# Substitutions in a Nanobody Against a DUF4351 Domain-Containing Protein

The target is a DUF4351 domain-containing protein from Thermosynechococcus.

Target sequence: AREEGLQQGLQQGLQQGLQQGLQQGLQEGEVLVVLRLLRRRFGSVPRELEECIRHLSPNQIEALAEALLDFTDLEEVFAWLNRSA

Starting nanobody: QVQLVESGGGLVQAGDSLRLSCAASGRTDLIVSTAWFRQAPGKEREFVAAIKSVIGPTYYADSVRGRFTISKDNAKNTVNLRMNSLKSEDTAIYYCAARVSLGDYDPRDENDYNYWGQGTQVTVSS

Backbone model:
């Protein structure tokens, strides 16, 4: 019983760690793609704007990606983030 | 492009609290940082506190750390400065300032702020 509890706790910890790692990896991947697209469209991305994008929730980064084609400059990207905060 | 109006100043006694408000209008969605500065008679204007609009830390002058709190109310487009444990040396005109420009800047440097309010007087008597 004690050995089974330890084994189940370890397995649950590994599953939770893998799930968290996958979620973080997907979010980090989305951020990198969005930043690359912004750099391609607008050149450099100011550090403050990059920091804002790196702190977006998964839903927010996906919304940004969908809106990305509508922006005309980086100031409007920032304005969008400001309104979404 | 952005207009700022301060309110909430007045005459209080040492140890009292006050809340200053900075109401922004115009293209407020372009504001990167909002700050409070103050100027006592015969002194240079000095940094008090700053808050970034989207994400990032707040900043405080050492003389006000632990006593003043800057916060943002997005629903009202206001940035507030709650001033606790006021001292006579806090007597000054308090100015709200906003930065509307991407790029590197120092949140504490008055020269990095584009738009300024007209100021509100805070007087702390003993």
């Amino acid at each position: 019983a004690r050995e089974e509890g330890l084994q189940q706790g370890l397995q649950q910890g590994l599953q939770q760690g893998l799930q968290q790692g996958l979620q973080q990896g997907l979010q980090e991947g989305e951020v990198l793609v969005v930043l690359r697209l912004l750099r391609r469209r607008f050149g450099s991305v100011p550090r403050e704007l990059e920091e804002c994008i790196r702190h977006l929730s998964p839903n927010q980064i996906e919304a940004l990606a969908e809106a990305l084609l509508d922006f005309t400059d980086l100031e409007e990207v920032f304005a969008w983030l400001n309104r979404s905060a | 492009q952005v207009q700022l109006v301060e309110s909430g100043g007045g005459l209080v006694q040492a140890g009292d609290s006050l809340r200053l408000s900075c109401a922004a209008s115009g293209r407020t969605d372009l504001i990167v940082s909002t700050a409070w500065f103050r100027q006592a008679p015969g002194k240079e204007r000095e940094f008090v506190a700053a808050i970034k609009s989207v994400i990032g830390p707040t900043y405080y002058a050492d003389s006000v750390r632990g006593r003043f709190t800057i916060s943002k109310d997005n629903a009202k487009n206001t940035v507030n400065l709650r001033m606790n444990s006021l001292k006579s040396e806090d007597t000054a005109i308090y100015y709200c300032a906003a930065r509307v420009s991407l790029g590197d800047y120092d949140p504490r440097d008055e020269n990095d702020y584009n738009y300024w309010g007209q100021g509100t007087q805070v007087t702390v008597s003993s």

Every structure and outcome here is computed, not measured: each effect comes from comparing how a structure prediction model scores the interface with and without the change.

## 1. I to T at position 31

In round 1, the substitution I to T at position 31, in CDR1 of the binder, is predicted to be highly damaging, and the starting design remains the incumbent. Residues are numbered sequentially along each chain. In the incumbent, the backbone of binder I31 hydrogen-bonds to target N82. With T31 the model does not settle on a dependable placement, so no replacement contact can be described. Threonine is smaller and more polar than isoleucine, and the loss of hydrophobic character may be part of the problem.

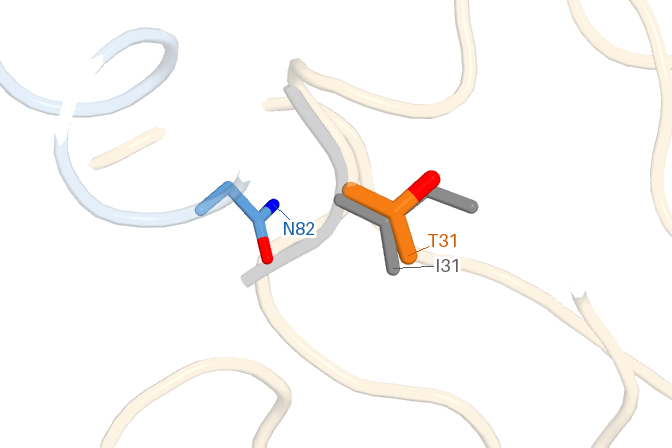
Close-up of I to T at position 31 near target N82, with the old side chain in gray, the new one in orange and the target in blue. Dashes in these pictures mark polar contacts in a single prediction; only those that persist from model to model count as bonds in the text.

## 2. I to Y at position 31

Round 2 makes the substitution I to Y at position 31, again in CDR1, and it is predicted to weaken binding. The incumbent is kept. Binder Y31 still makes the backbone hydrogen bond to target N82 that I31 makes, so the listed contacts do not account for the drop. What changes is the side chain, from a compact aliphatic group to a large aromatic one with a polar hydroxyl. That added bulk may be poorly accommodated here.

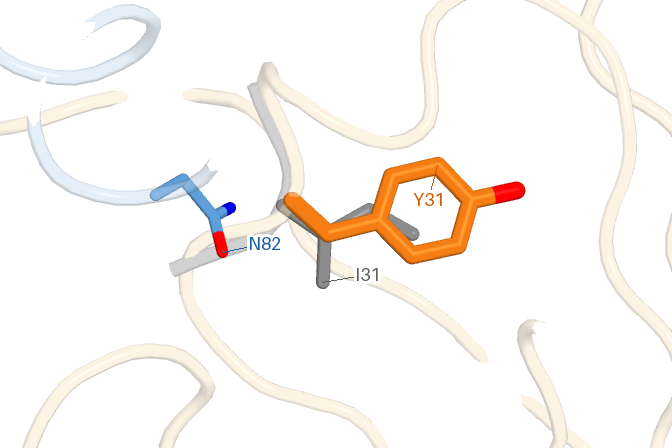
Close-up of I to Y at position 31, with target N82 drawn.

## 3. D to E at position 29

The substitution D to E at position 29, also in CDR1, is predicted to be damaging, and the incumbent stands. Binder D29 packs against target A79 and R83, forms a salt bridge with R83, and hydrogen-bonds to N82 through its backbone. E29 keeps the backbone bond and the contact with A79 but loses both interactions with R83. Elsewhere, binder R27 loses its salt bridge with target E76 and its proximity to the like-charged R83, while binder L102 loses its contact with target P46. Glutamate carries the same charge on a longer side chain, so length, not charge, is the likely difficulty.

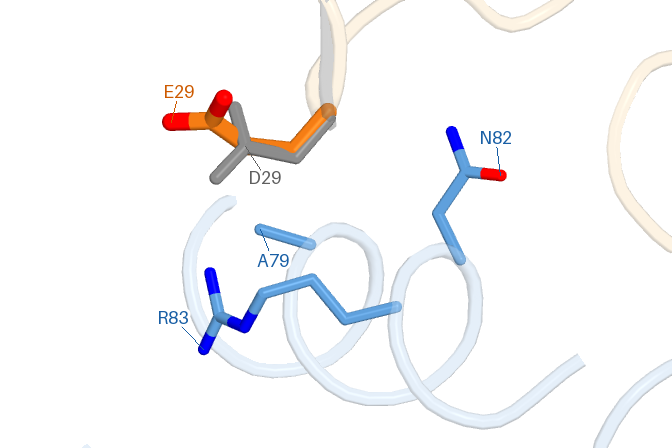
Close-up of D to E at position 29, with target A79, N82 and R83 drawn.

## 4. D to M at position 29

Round 4 replaces the same residue differently: D to M at position 29 is predicted to be severely damaging. The incumbent is unchanged. The contacts at stake are again D29's salt bridge with target R83, its packing on A79 and R83, and its backbone hydrogen bond to N82. The model gives no reliable placement for the M29 variant, so its own contacts cannot be read. Methionine is uncharged and cannot form a salt bridge with R83, which plausibly contributes to the large loss.

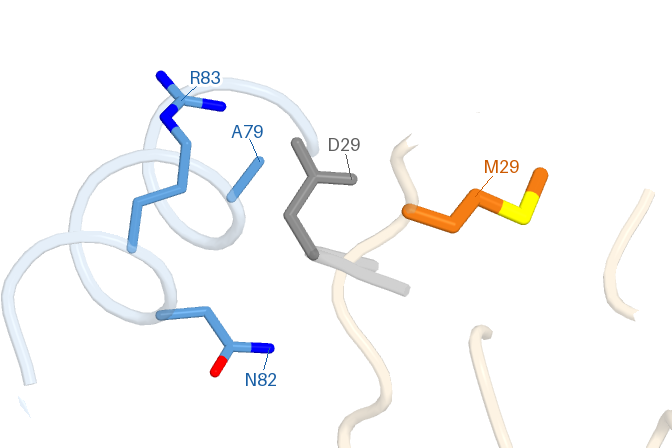
Close-up of D to M at position 29, with the variant laid onto the earlier design's pose and target A79, N82 and R83 drawn.

## 5. I to L at position 31

Returning to CDR1 position 31, the substitution I to L is predicted to weaken binding greatly, and it is not carried forward. Binder L31 retains the backbone hydrogen bond to target N82. Losses appear at its neighbors: binder R27 no longer forms its salt bridge with target E76 or sits close to R83, and binder D29 no longer packs on R83. Leucine is as hydrophobic a choice as one could expect and has the same number of atoms as isoleucine, but it branches farther from the backbone. Side-chain shape may therefore matter here as well as polarity.

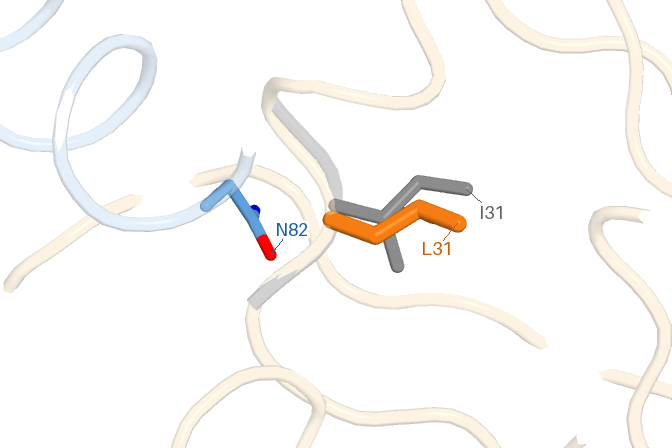
Close-up of I to L at position 31, with target N82 drawn.

## 6. I to N at position 31

The substitution I to N at position 31 is predicted to be strongly damaging, leaving the incumbent in place. The interaction in question is still the backbone hydrogen bond from binder I31 to target N82. For N31 the predicted complex is too uncertain to say whether that bond survives. Asparagine swaps an aliphatic side chain for a polar amide, and this position may simply disfavor that polarity.

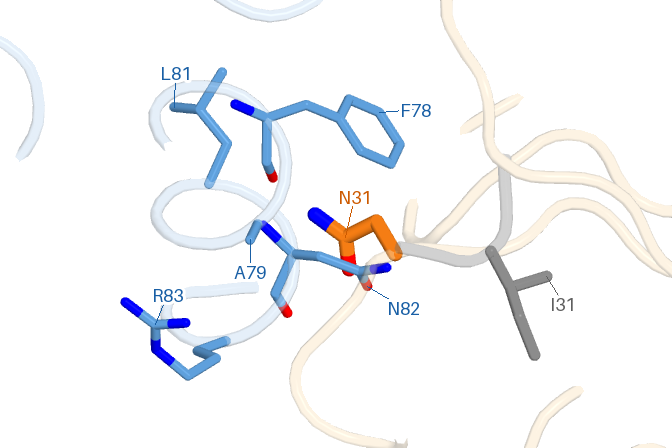
Close-up of I to N at position 31, with the variant laid onto the earlier design's pose and target F78, A79, L81, N82 and R83 drawn.

## 7. S to A at position 53

The substitution S to A at position 53, in CDR2, is predicted to be advantageous and becomes the new incumbent. Binder S53 makes only slight contact with target N82. A53 is just as peripheral, grazing both N82 and F78. The contact change is small, so the explanation is tentative: removing a hydroxyl leaves a less polar side chain, which may sit more comfortably beside the aromatic F78.

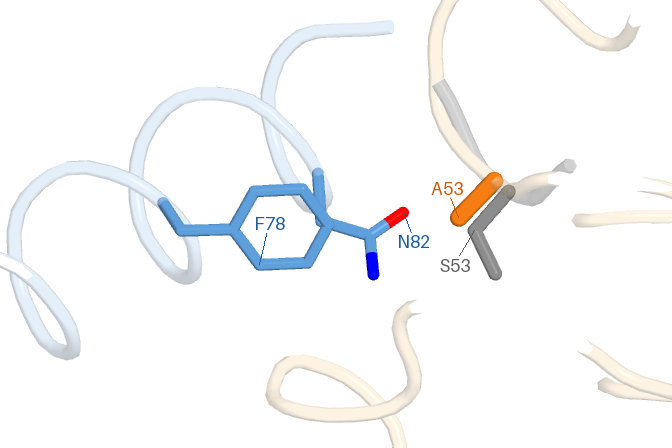
Close-up of S to A at position 53, with target F78 and N82 drawn.

## 8. I to W at position 55

Round 8 builds on A53 with the substitution I to W at position 55, in CDR2. It is predicted to strengthen binding, and the design carrying both changes is the new incumbent. Binder I55 packs against target E51, C52 and H55, and W55 covers the same three residues. Around it, binder V32 and K52 gain packing on target E48, and K52 also forms a salt bridge with E48. In exchange, binder R27 loses its salt bridge with target E76, and L102 loses its contact with E75. Tryptophan's larger aromatic surface probably makes fuller use of the patch that isoleucine already touches.

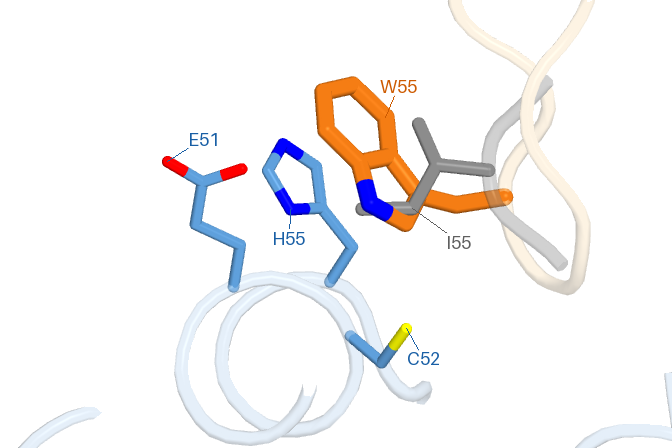
Close-up of I to W at position 55, with target E51, C52 and H55 drawn.

## 9. W to S at position 55

The substitution W to S at position 55 is predicted to be severely damaging, so W55 is retained. Binder W55 packs on target E51, C52 and H55, whereas S55 holds no lasting contact with the target. Binder D29 also stops packing on target R83, and V54 stops packing on L81. Serine is small and polar, and it likely cannot replace the broad hydrophobic surface that tryptophan supplies.

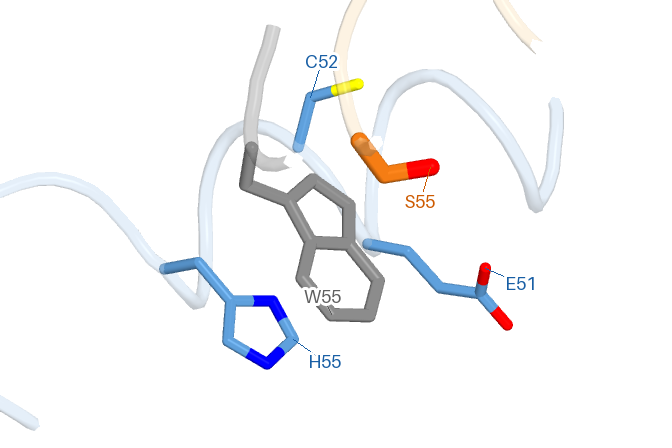
Close-up of W to S at position 55, with target E51, C52 and H55 drawn.

## 10. D to V at position 104

In CDR3, the substitution D to V at position 104 is predicted to weaken binding by a large margin. The incumbent does not change. Binder D104 forms a salt bridge with target R47. The model offers no trustworthy arrangement for the V104 variant, but valine has no charge with which to pair with this arginine. Loss of that charge pairing is a reasonable partial explanation.

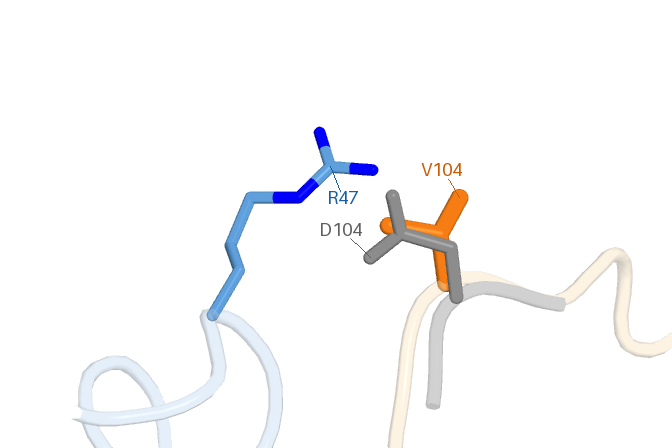
Close-up of D to V at position 104, with the variant laid onto the earlier design's pose and target R47 drawn.

## 11. I to V at position 31

The substitution I to V at position 31 is predicted to be tolerated, with essentially no change in either direction. It is not adopted, and I31 stays. Binder V31 keeps the backbone hydrogen bond to target N82. Valine is slightly smaller than isoleucine but is likewise aliphatic and branched next to the backbone, a resemblance that may explain why the exchange is neutral.

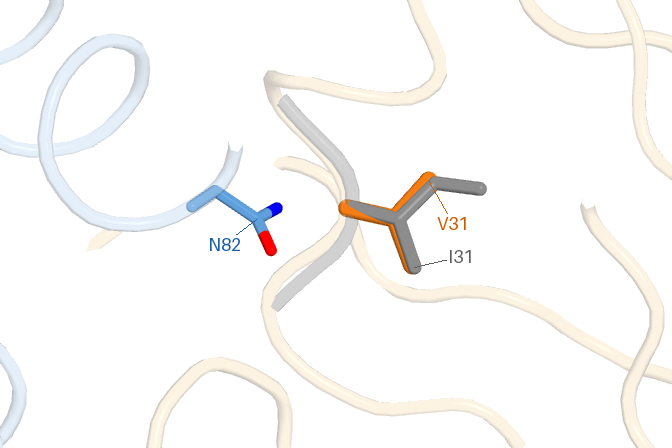
Close-up of I to V at position 31, with target N82 drawn.

## 12. Y to H at position 105

The substitution Y to H at position 105, in CDR3, is also predicted to be neutral, and the incumbent keeps its tyrosine. Binder Y105 both hydrogen-bonds to target E48 and packs against it, and H105 does the same. Binder L102 gains a contact with target L49, while K52 loses its packing on E48. Both side chains are aromatic rings with a polar group, which would fit their similar behavior beside this glutamate.

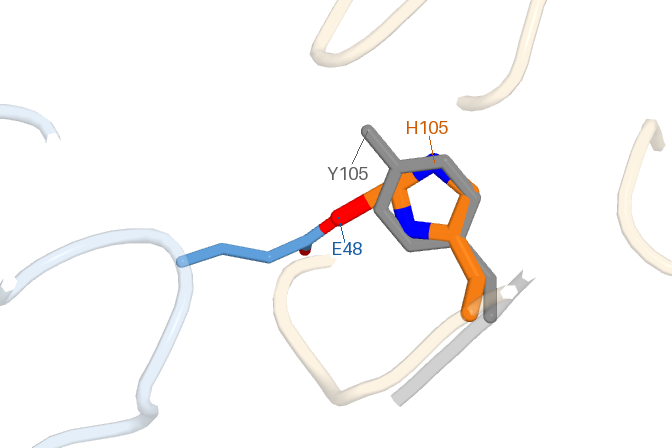
Close-up of Y to H at position 105, with target E48 drawn.

## 13. K to G at position 52

The substitution K to G at position 52, in CDR2, is predicted to be damaging and is set aside. Binder K52 packs on target E48 and forms a salt bridge with it; G52 has no stable contact with the target. Nearby, binder A53 gains packing on target F78, but V54 loses its contacts with F78 and N82, and L102 loses P46. Glycine has no side chain to offer the acidic E48, so losing the charge pair is a likely contributor.

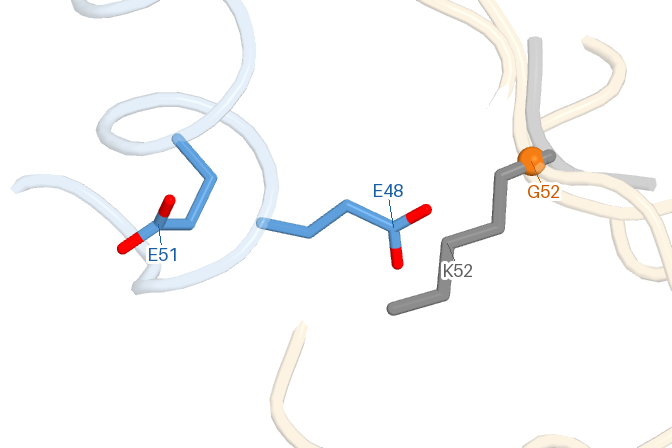
Close-up of K to G at position 52, with target E48 and E51 drawn.

## 14. W to K at position 55

The substitution W to K at position 55 is predicted to be highly damaging, and tryptophan remains in the incumbent. Binder W55's packing on target E51, C52 and H55 is what the change puts at risk. No confident contacts can be assigned to K55. Lysine is long but charged and not aromatic, so it probably makes a poor substitute for tryptophan's flat, largely hydrophobic surface, even with the acidic E51 nearby.

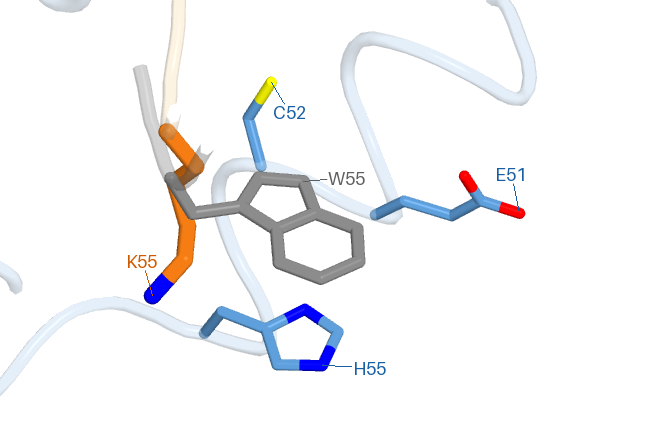
Close-up of W to K at position 55, with target E51, C52 and H55 drawn.

## 15. L to V at position 102

The substitution L to V at position 102, in CDR3, is predicted to cause a large loss of binding, and L102 is kept. Binder L102 packs on target P46 and F78. V102 still touches both and adds packing and a backbone hydrogen bond to E75, so its own contacts do not explain the result. Elsewhere, binder D29 loses packing on target R83 and V32 loses packing on E48. Valine's shorter side chain may fill the hydrophobic site less well.

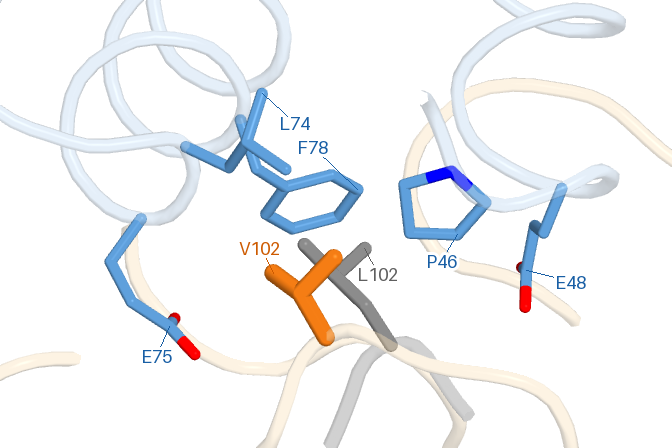
Close-up of L to V at position 102, with target P46, E48, L74, E75 and F78 drawn.

## 16. V to M at position 54

The substitution V to M at position 54, in CDR2, is predicted to weaken binding, and the incumbent holds. Binder V54 packs on target C52, F78, L81 and N82, and M54 reaches the same four residues. The variant even regains the salt bridge between binder R27 and target E76, along with a contact from L102 to E75. The contacts therefore leave the loss unexplained, although methionine's longer, more flexible side chain may suit the site less well than compact valine.

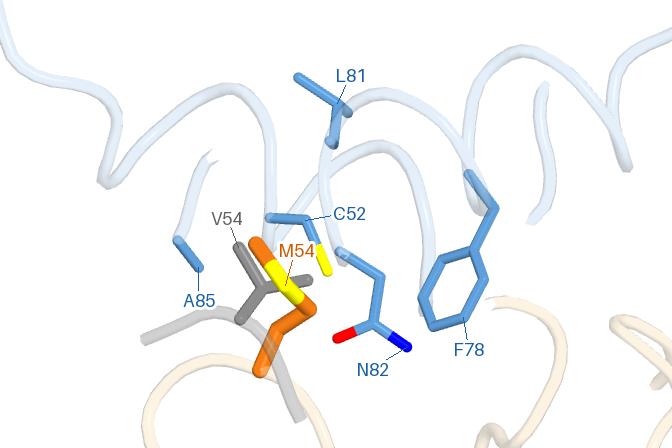
Close-up of V to M at position 54, with target C52, F78, L81, N82 and A85 drawn.

## 17. G to D at position 103

The substitution G to D at position 103, in CDR3, is predicted to be advantageous, and it joins A53 and W55 in the new incumbent. Neither G103 nor D103 has a lasting contact with the target. The change adds a negative charge and a side chain where there was none, but the contacts do not show how this helps, and the cause stays open.

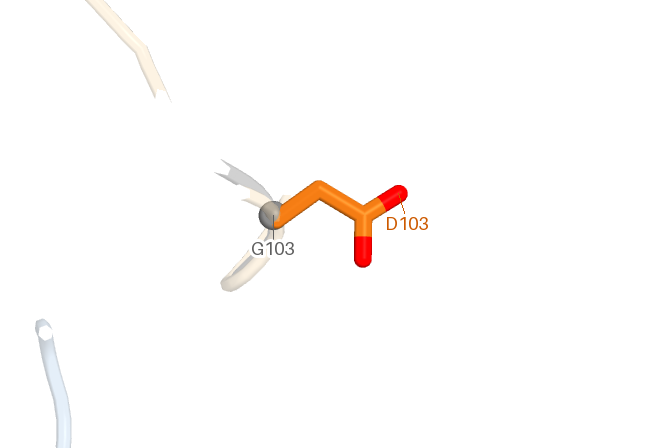
Close-up of G to D at position 103, where no target residue is close enough to be drawn.

## Final design

The overall best design is the incumbent after round 17, carrying S to A at position 53, I to W at position 55 and G to D at position 103. It is predicted to be far better than the starting nanobody, and its modelled interface is confident.

Final nanobody: QVQLVESGGGLVQAGDSLRLSCAASGRTDLIVSTAWFRQAPGKEREFVAAIKAVWGPTYYADSVRGRFTISKDNAKNTVNLRMNSLKSEDTAIYYCAARVSLDDYDPRDENDYNYWGQGTQVTVSS

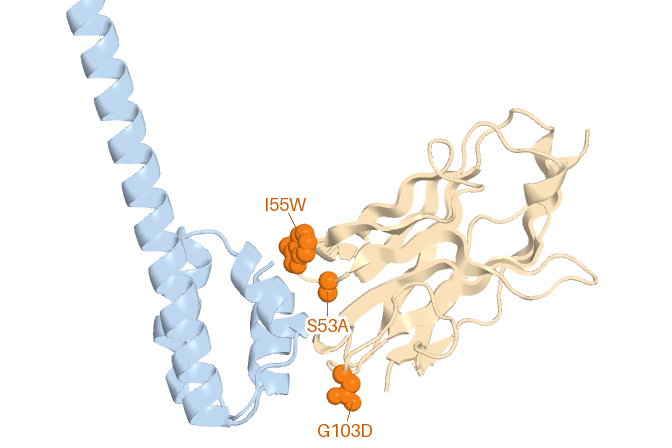
The whole final complex, with the target in pale blue, the binder in pale orange and the side chains that differ from the start shown as orange spheres.

## What this target wants from a binder

The predictions favor a hydrophobic core flanked by charge pairs. At the core, position 55 favors a large aromatic side chain against target C52 and H55; serine and lysine are both predicted to be very costly there. Position 54 favors valine over methionine, and position 102 favors leucine over valine, so hydrophobicity alone is not enough: size matters too.

Position 31 favors isoleucine or valine. Threonine, asparagine, leucine and tyrosine are all predicted to be worse, even where the backbone bond to target N82 survives.

Among the charged positions, 29 favors aspartate facing target R83, with neither glutamate nor methionine an adequate replacement. Position 52 favors lysine over glycine beside target E48, and position 105 accepts tyrosine or histidine against that same residue. Aspartate at 104 is favored over valine, probably for its pairing with target R47, though that salt bridge is not among the final design's listed contacts.

Alanine at 53 and aspartate at 103 are each predicted to help, but with little or no direct contact to explain why. They are weaker grounds for a general rule. The changes to avoid are those that remove charge at 29 or 104, put small or charged side chains at 55, or introduce polarity at 31.